Engineer: The target is a tyrosine-protein phosphatase from Bacillaceae, possibly just one domain of it, and the binder is a 120-residue nanobody.

Target sequence: MIDLHSHILPGIDDGAGTIQDSIEMARAAQVNGIHTVVATPHHKNGAWDNSGQDIPHLVDYVNESLKSARIDVKVLPGQENRINGELVNDLKKGISIGLNHSRYVFVEFSSAQVPRYAKQLLFELQVEGYVPVIVHPERTKAFREEPDLLHEFVKNGALTQVTAHCFTGKVHKSIKQFAEDMVIHNLTHVVSTDAHNIDMRPFDLRESYDYIDHQLGSECVDTFLENAERIIENRDPLLDEPLKIKNKKKFLGLF

Starting nanobody: QVQLVESGGGLVQAGGSLRLSCAASGSISLILNMGWYRQAPGKQREVVATSSRSGSTSYADSVKGRFTISRDNDKNTVDLQMNNLKPEDTADYYCRAAIISRRDGAGGYWGQGTQVTVSS

Backbone model:
Amino acid sequence: MIDLHSHILPGIDDGAGTIQDSIEMARAAQVNGIHTVVATPHHKNGAWDNSGQDIPHLVDYVNESLKSARIDVKVLPGQENRINGELVNDLKKGISIGLNHSRYVFVEFSSAQVPRYAKQLLFELQVEGYVPVIVHPERTKAFREEPDLLHEFVKNGALTQVTAHCFTGKVHKSIKQFAEDMVIHNLTHVVSTDAHNIDMRPFDLRESYDYIDHQLGSECVDTFLENAERIIENRDPLLDEPLKIKNKKKFLGLF
Amino acid sequence: QVQLVESGGGLVQAGGSLRLSCAASGSISLILNMGWYRQAPGKQREVVATSSRSGSTSYADSVKGRFTISRDNDKNTVDLQMNNLKPEDTADYYCRAAIISRRDGAGGYWGQGTQVTVSS
Repeated sequence: MIDLHSHILPGIDDGAGTIQDSIEMARAAQVNGIHTVVATPHHKNGAWDNSGQDIPHLVDYVNESLKSARIDVKVLPGQENRINGELVNDLKKGISIGLNHSRYVFVEFSSAQVPRYAKQLLFELQVEGYVPVIVHPERTKAFREEPDLLHEFVKNGALTQVTAHCFTGKVHKSIKQFAEDMVIHNLTHVVSTDAHNIDMRPFDLRESYDYIDHQLGSECVDTFLENAERIIENRDPLLDEPLKIKNKKKFLGLF
Repeated sequence: QVQLVESGGGLVQAGGSLRLSCAASGSISLILNMGWYRQAPGKQREVVATSSRSGSTSYADSVKGRFTISRDNDKNTVDLQMNNLKPEDTADYYCRAAIISRRDGAGGYWGQGTQVTVSS
């Protein structure tokens, strides 16, 4: 398996603190059946700035350390970009980077809202040849309250990544339900862990796929497995027609 | 052991200037991102300015045009020139660097901080 979303690099964000933490996380990923992990440290989220010019150096260091520890996991460079007005220019300068230097760019929204400039920014990204991948939209209240906004982004060429922990962990019922609705309405294209440690936010990708296979459909898992590979290889993803999630507030009638 | 040491904090009147300096020392193989972070009383720590190894800079919106980060890779130093200081710039300022050290390991290293107080 390939995990596209992790905080495995030592000491540059709220993930791994030391190289030993990175090694322990990679060992846990291997036990989970993950052979490839994309490192996606936080960038421009108000707490952390991690330039795409620096990330590959730490990725190389981690990979050499994993080889020395005889851990059969490969780490690839990537980045988790908080949405900001500089993103297009930063990609051109290499300050921001896509997953494995591909055209696929992780874009994070706040937990509360989608900025008014988001539609124009995601359009400009695509004009420049990038593909925006909205990470964990299930954590953004604005998307849960107005699912048609997420559908519009997907219909206009954005991909999404849903967090594995929604299926395996203790998350709020509304977040879990929204994540499941995204899967069955073709509003998500990959599932990834967003792993930060071995305890509270671990690599739980196998368990998430087992849940989806049993509860939502095995064809979804096949799509997510294939798309993770295609993304790191800069190939086109498998896409189905996005469907609208019915807003329960609009359909709570006289029943 | 790898250490980051800040200097240049203090009390200044609004509209004034300060220069913060940070020096990295110890067993250092490579220094990647270096930067300045701040924490005001009762608030979360926030990024102020950063410089990549290649000299690409980034600034918080609240300090753009007033603060300038500069880096000397030969001396392993990063400086923050703070101009037109405002009372809301009052905080503890921390140097941070992502460092690869063969002796101490790869990771994020923090200075102990230097206090900046801007009086109105």

What does the site look like?

Analyst: It combines target loops, including Pro10 to Asp13, Gly17, Thr18 and Gly46 to Asp49, with helical residues such as Ile19, Asp54, His57, Leu58 and Tyr61. Numbering is sequential along each chain, not by an antibody scheme. All structures and outcomes here come from computation rather than experiment.

Engineer: Take I100L/G105A, in the binder's CDR3. Ile100 packs on the target's Leu58 and Tyr61, while Gly105 grazes Ile19 and Tyr61. Does this variant bind more strongly than the start?

Analyst: No, predicted binding weakens, so the start remains the parent sequence. Leu100 only brushes His57 and Leu58, and Ala105 barely reaches Tyr61. Looser packing may be responsible, but the two mutations can't be judged separately.

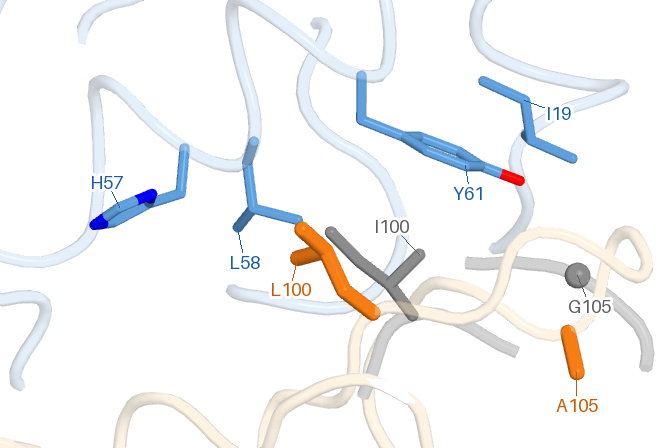
I100L/G105A beside the target's Ile19, His57, Leu58 and Tyr61, with old side chains gray, new ones orange and target residues blue. These views use one predicted model apiece and draw its polar contacts as dashes; the description keeps to bonds found in a majority of the models.

Engineer: In CDR1, Leu32 rests against the target's Asp54, His57 and Leu58. Should L32F be avoided?

Analyst: No, it boosts predicted binding and joins the parent sequence. Phe32 keeps those contacts and also reaches the target's Ile12, so the larger ring probably fills the space between helix and loop better. Nearby, the binder's Asn33 switches hydrogen-bond partners and its Leu30 leaves His57.

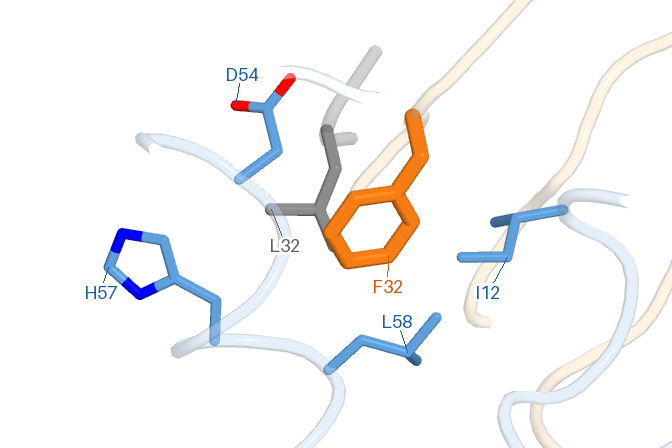
L32F with the target's Ile12, Asp54, His57 and Leu58.

Engineer: Ser52, in CDR2, now packs on the target's Asp49. Is the effect of S52G on affinity positive, negative or null?

Analyst: Positive in the prediction, and it carries forward. Gly52 hardly touches the target's Asp54, but the binder's framework Val47 regains a backbone hydrogen bond to Gly46 and packing on Gly46 and Asp49. Removing the side chain may let the framework settle against that loop, though the binder's Asn33 and Thr50 give up hydrogen bonds.

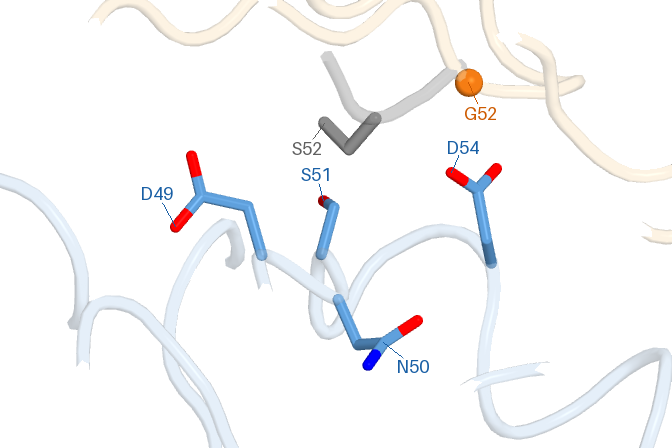
S52G near the target's Asp49, Asn50, Ser51 and Asp54.

Engineer: CDR3's Asp104 only skims the target's Ile19. Real talk, is D104G bad news for binding?

Analyst: Yes, predicted binding suffers badly, and the mutation is dropped. Gly104 still skims Ile19, but the binder's Ala106 loses its backbone hydrogen bond to Tyr61. Glycine may make the loop too flexible to hold its shape.

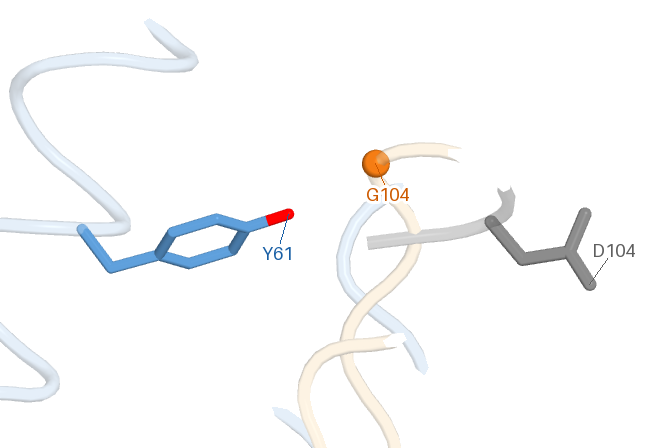
D104G near the target's Tyr61, with the old binder laid onto the new pose.

Engineer: CDR2's Ser54 hydrogen-bonds to the target's Gln53 and Asp54. CDR3's Arg96 bonds to the backbone of Gly11 and packs on Trp48. Does S54Y/R96I bind more strongly than the parent sequence?

Analyst: No, modelled binding is far weaker, so neither stays. Tyr54 trades its hydrogen bonds for packing on His57, and Ile96 makes no steady contact. The binder's Phe32 also loses Ile12, and its Tyr37 loses Trp48. Lost polar anchors are a plausible cause, though this pair can't apportion the blame.

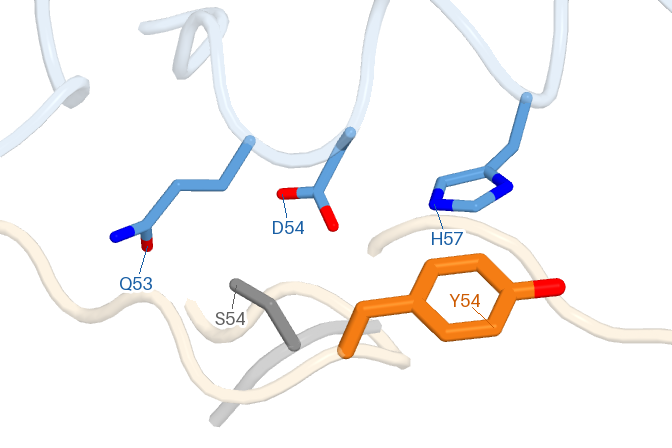
S54Y with the target's Gln53, Asp54 and His57.

Engineer: Gly107, in CDR3, lightly touches the target's Gly11, Gly17 and Thr18. Should G107A be avoided?

Analyst: Not necessarily; it's about neutral in the prediction, and the parent sequence keeps glycine. Ala107 packs on Thr18, so a methyl group seems to fit without adding much.

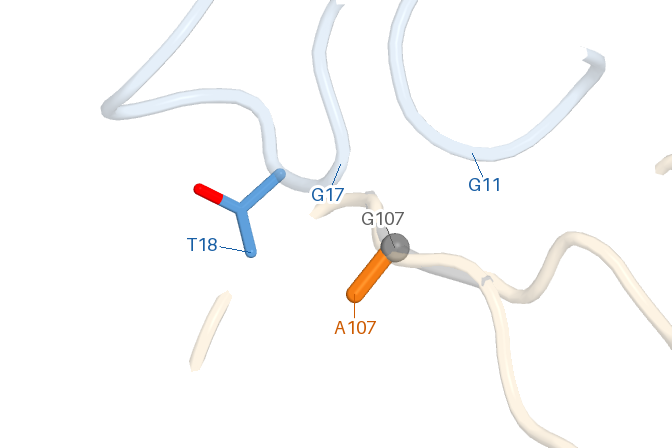
G107A with the target's Gly11, Gly17 and Thr18.

Engineer: The binder's Ile100 lies against the target's Tyr61. Is the effect of I100R positive, negative or null?

Analyst: Strongly negative, as computed, and isoleucine stays. The variant has no reliable pose, so its contacts can't be interpreted. A long, charged side chain may be a poor substitute for compact hydrophobic packing here.

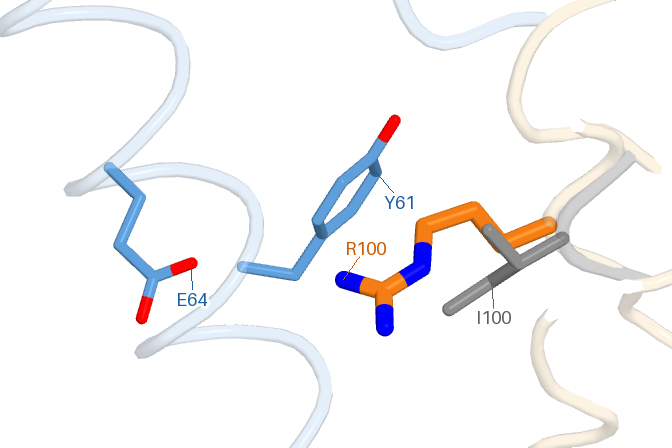
I100R near the target's Tyr61 and Glu64.

Engineer: CDR3's Arg103 has no steady contact with the target. Is R103S bad news for binding?

Analyst: Yes, predicted binding suffers, so arginine is retained. Ser103 makes no steady contact either, and the contacts don't explain the loss.

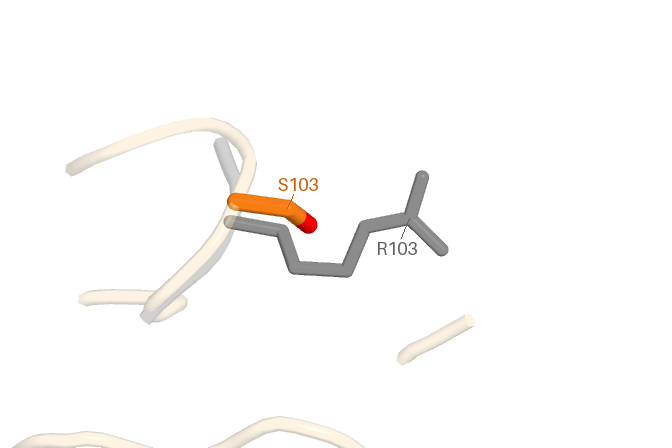
R103S, with no target residue close enough to be drawn.

Engineer: The binder's Gly52 just grazes the target's Asp54. Does G52A strengthen binding?

Analyst: No, it is expected to weaken it, and glycine stays. Ala52 packs on Asp49, as serine did, and the binder's Val47 loses its hold on Gly46 and Asp49. The binder's Asn33 recovers hydrogen bonds, apparently without compensating. Serine and alanine together suggest that even a small side chain here keeps the framework off that target loop.

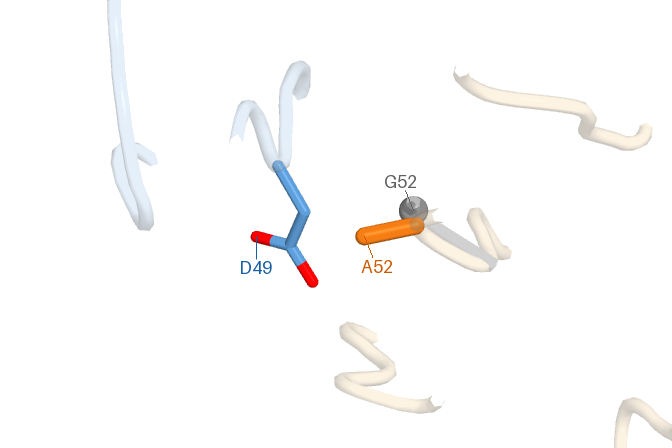
G52A beside the target's Asp49, with the old binder laid onto the new pose.

Engineer: The binder's Gly105 makes only glancing contact with the target's Ile19 and Tyr61. Should G105I be avoided?

Analyst: Yes, predicted binding drops sharply, and the parent sequence stands. Ile105 barely touches Gly11, while the binder's Phe32, Tyr37 and Ser58 lose their packing on Ile12, Trp48 and Asp49, respectively. Such scattered losses suggest that the branched side chain reshapes CDR3 and shifts the whole binder.

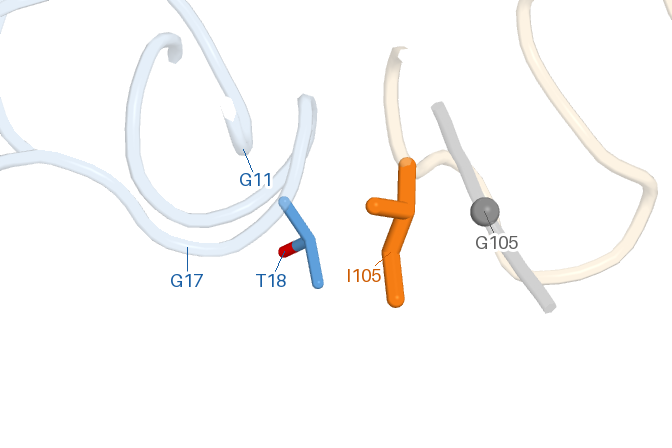
G105I with the target's Gly11, Gly17 and Thr18.

Engineer: The binder's Arg96 bonds to the target's Gly11 backbone and leans on Trp48. Is the effect of R96L positive, negative or null?

Analyst: Negative, by a wide predicted margin, and it isn't kept. No trustworthy pose emerges. Arginine can both pack on a ring and donate a hydrogen bond, whereas leucine's side chain can only pack. The same limitation could apply to the earlier isoleucine.

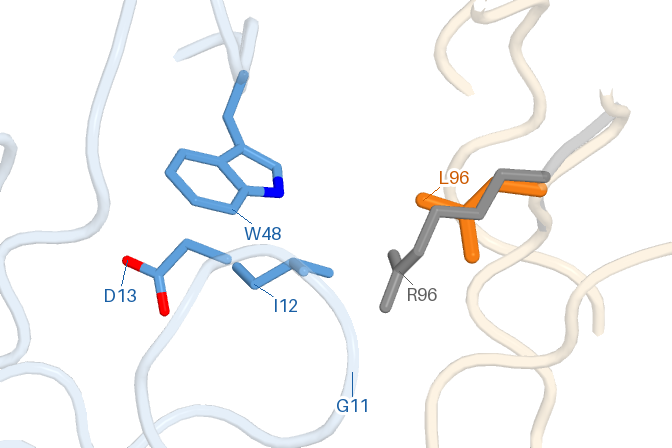
R96L with the target's Gly11, Ile12, Asp13 and Trp48.

Engineer: Consider R53F/G107A. CDR2's Arg53 hydrogen-bonds to the target's His57 and, through its backbone, to Asp54. Gly107 brushes Gly11, Gly17 and Thr18. Is this pair bad news?

Analyst: No, good news: predicted binding rises, and both mutations enter the parent sequence. Phe53 keeps the backbone bond and packs on Asp54 and His57, Ala107 packs on Thr18, and the binder's Ser54 gains packing and a backbone bond with Gln53. Since G107A alone is about neutral, the gain probably comes from the ring lying against the helix.

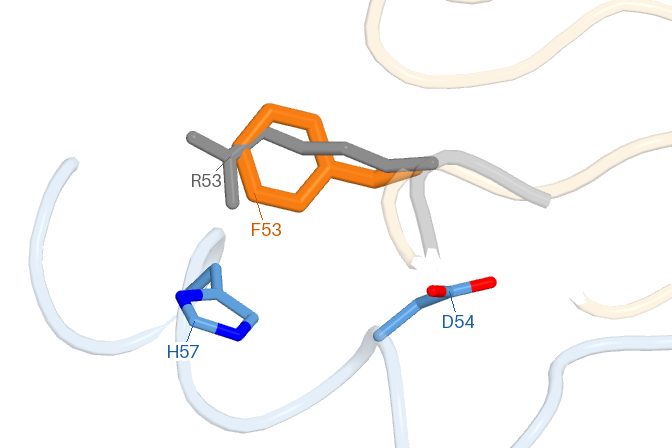
R53F with the target's Asp54 and His57.

Engineer: The binder's Ile100 still packs on the target's Tyr61, and Gly105 skims Ile19 and Tyr61. Does I100L/G105V outdo the parent sequence?

Analyst: No, computed binding falls steeply, and both are discarded. The new residues touch the same partners, yet the binder's Phe32 loses Ile12, Asp54 and His57. The disruption resembles that from G105I, which casts suspicion on valine, but I100L is never tested alone.

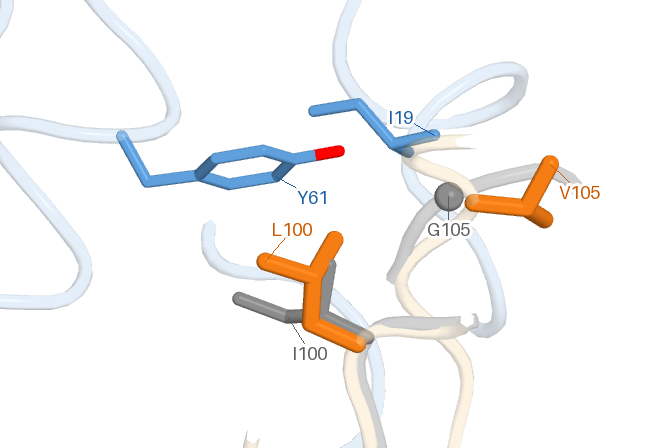
I100L/G105V with the target's Ile19 and Tyr61.

Engineer: The binder's Ser54 packs on the target's Gln53 and hydrogen-bonds to its backbone and to Asp54. Should S54R be avoided?

Analyst: Yes, predicted binding drops, so serine remains. Arg54 keeps only its backbone bond to Asp54, and the binder's Ser56 loses its own bond to that aspartate. Despite the complementary charge, arginine is probably too long for this close network, and bulk could also explain tyrosine's lost bonds here.

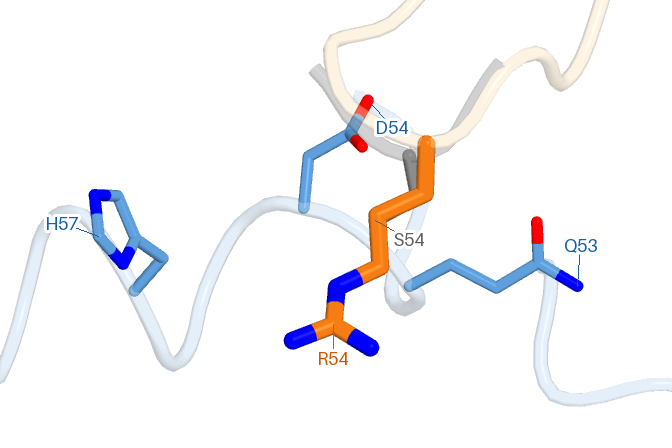
S54R with the target's Gln53, Asp54 and His57.

Engineer: The binder's Phe53 packs on the target's Asp54 and His57, with a backbone bond to Asp54. CDR3's Gly108 bonds backbone to backbone with Gly17. Is the effect of F53L/G108D positive, negative or null?

Analyst: Heavily negative in the model, and neither is adopted. Leu53 keeps the backbone bond and His57 but stops packing on Asp54. Asp108 packs on Gly11 and lacks the Gly17 bond, while the binder's Ala107 leaves Thr18 and its Ser54 and Ser56 also lose contacts. Both loops seem to loosen, so either mutation could be responsible.

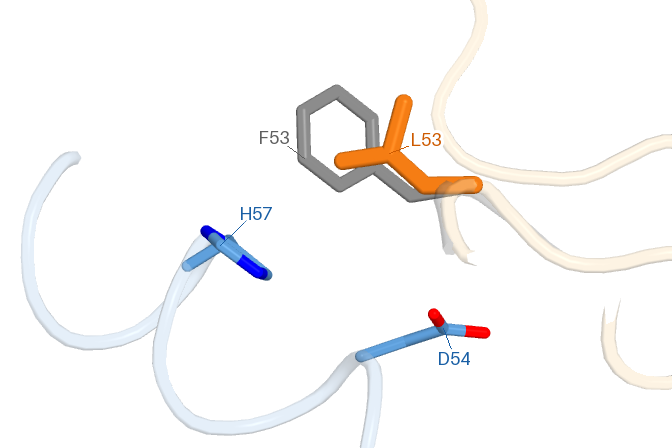
F53L with the target's Asp54 and His57.

Engineer: Which design comes out best overall?

Analyst: The one carrying L32F/S52G/R53F/G107A. It is predicted to bind far better than the start, with a confidently modelled interface.

Final sequence: QVQLVESGGGLVQAGGSLRLSCAASGSISLIFNMGWYRQAPGKQREVVATSGFSGSTSYADSVKGRFTISRDNDKNTVDLQMNNLKPEDTADYYCRAAIISRRDGAAGYWGQGTQVTVSS

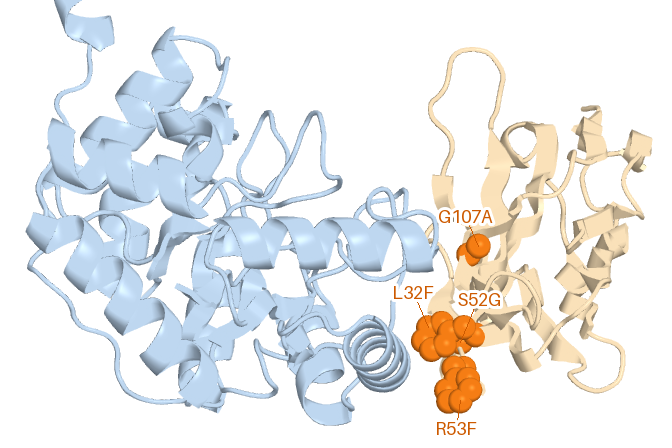
The whole final complex, with the target pale blue, the binder pale orange and side chains that differ from the start as orange spheres.

Engineer: So what does this target want from a binder?

Analyst: The predictions favor aromatic rings at binder positions 32 and 53, against the helix bearing Asp54 and His57, and hydrophobic Ile100 on Tyr61. They favor small, polar Ser54, joined by Ser56 at the target's Asp54 and Ser58 at Asp49. Arg96 ties down the Gly11 backbone and shares Trp48 with framework Tyr37 and Trp110. Glycine at 52 appears to let Val47 reach the Gly46 loop, and CDR3's Ala106 and Gly108 make backbone bonds to Ile19 and Gly17, with either glycine or alanine between them.

They argue against a side chain at 52, branched bulk at 105, aliphatic replacements at 96, and arginine at 54 or 100. They also favor keeping Arg103 and Asp104, even though those residues make little or no contact with the target.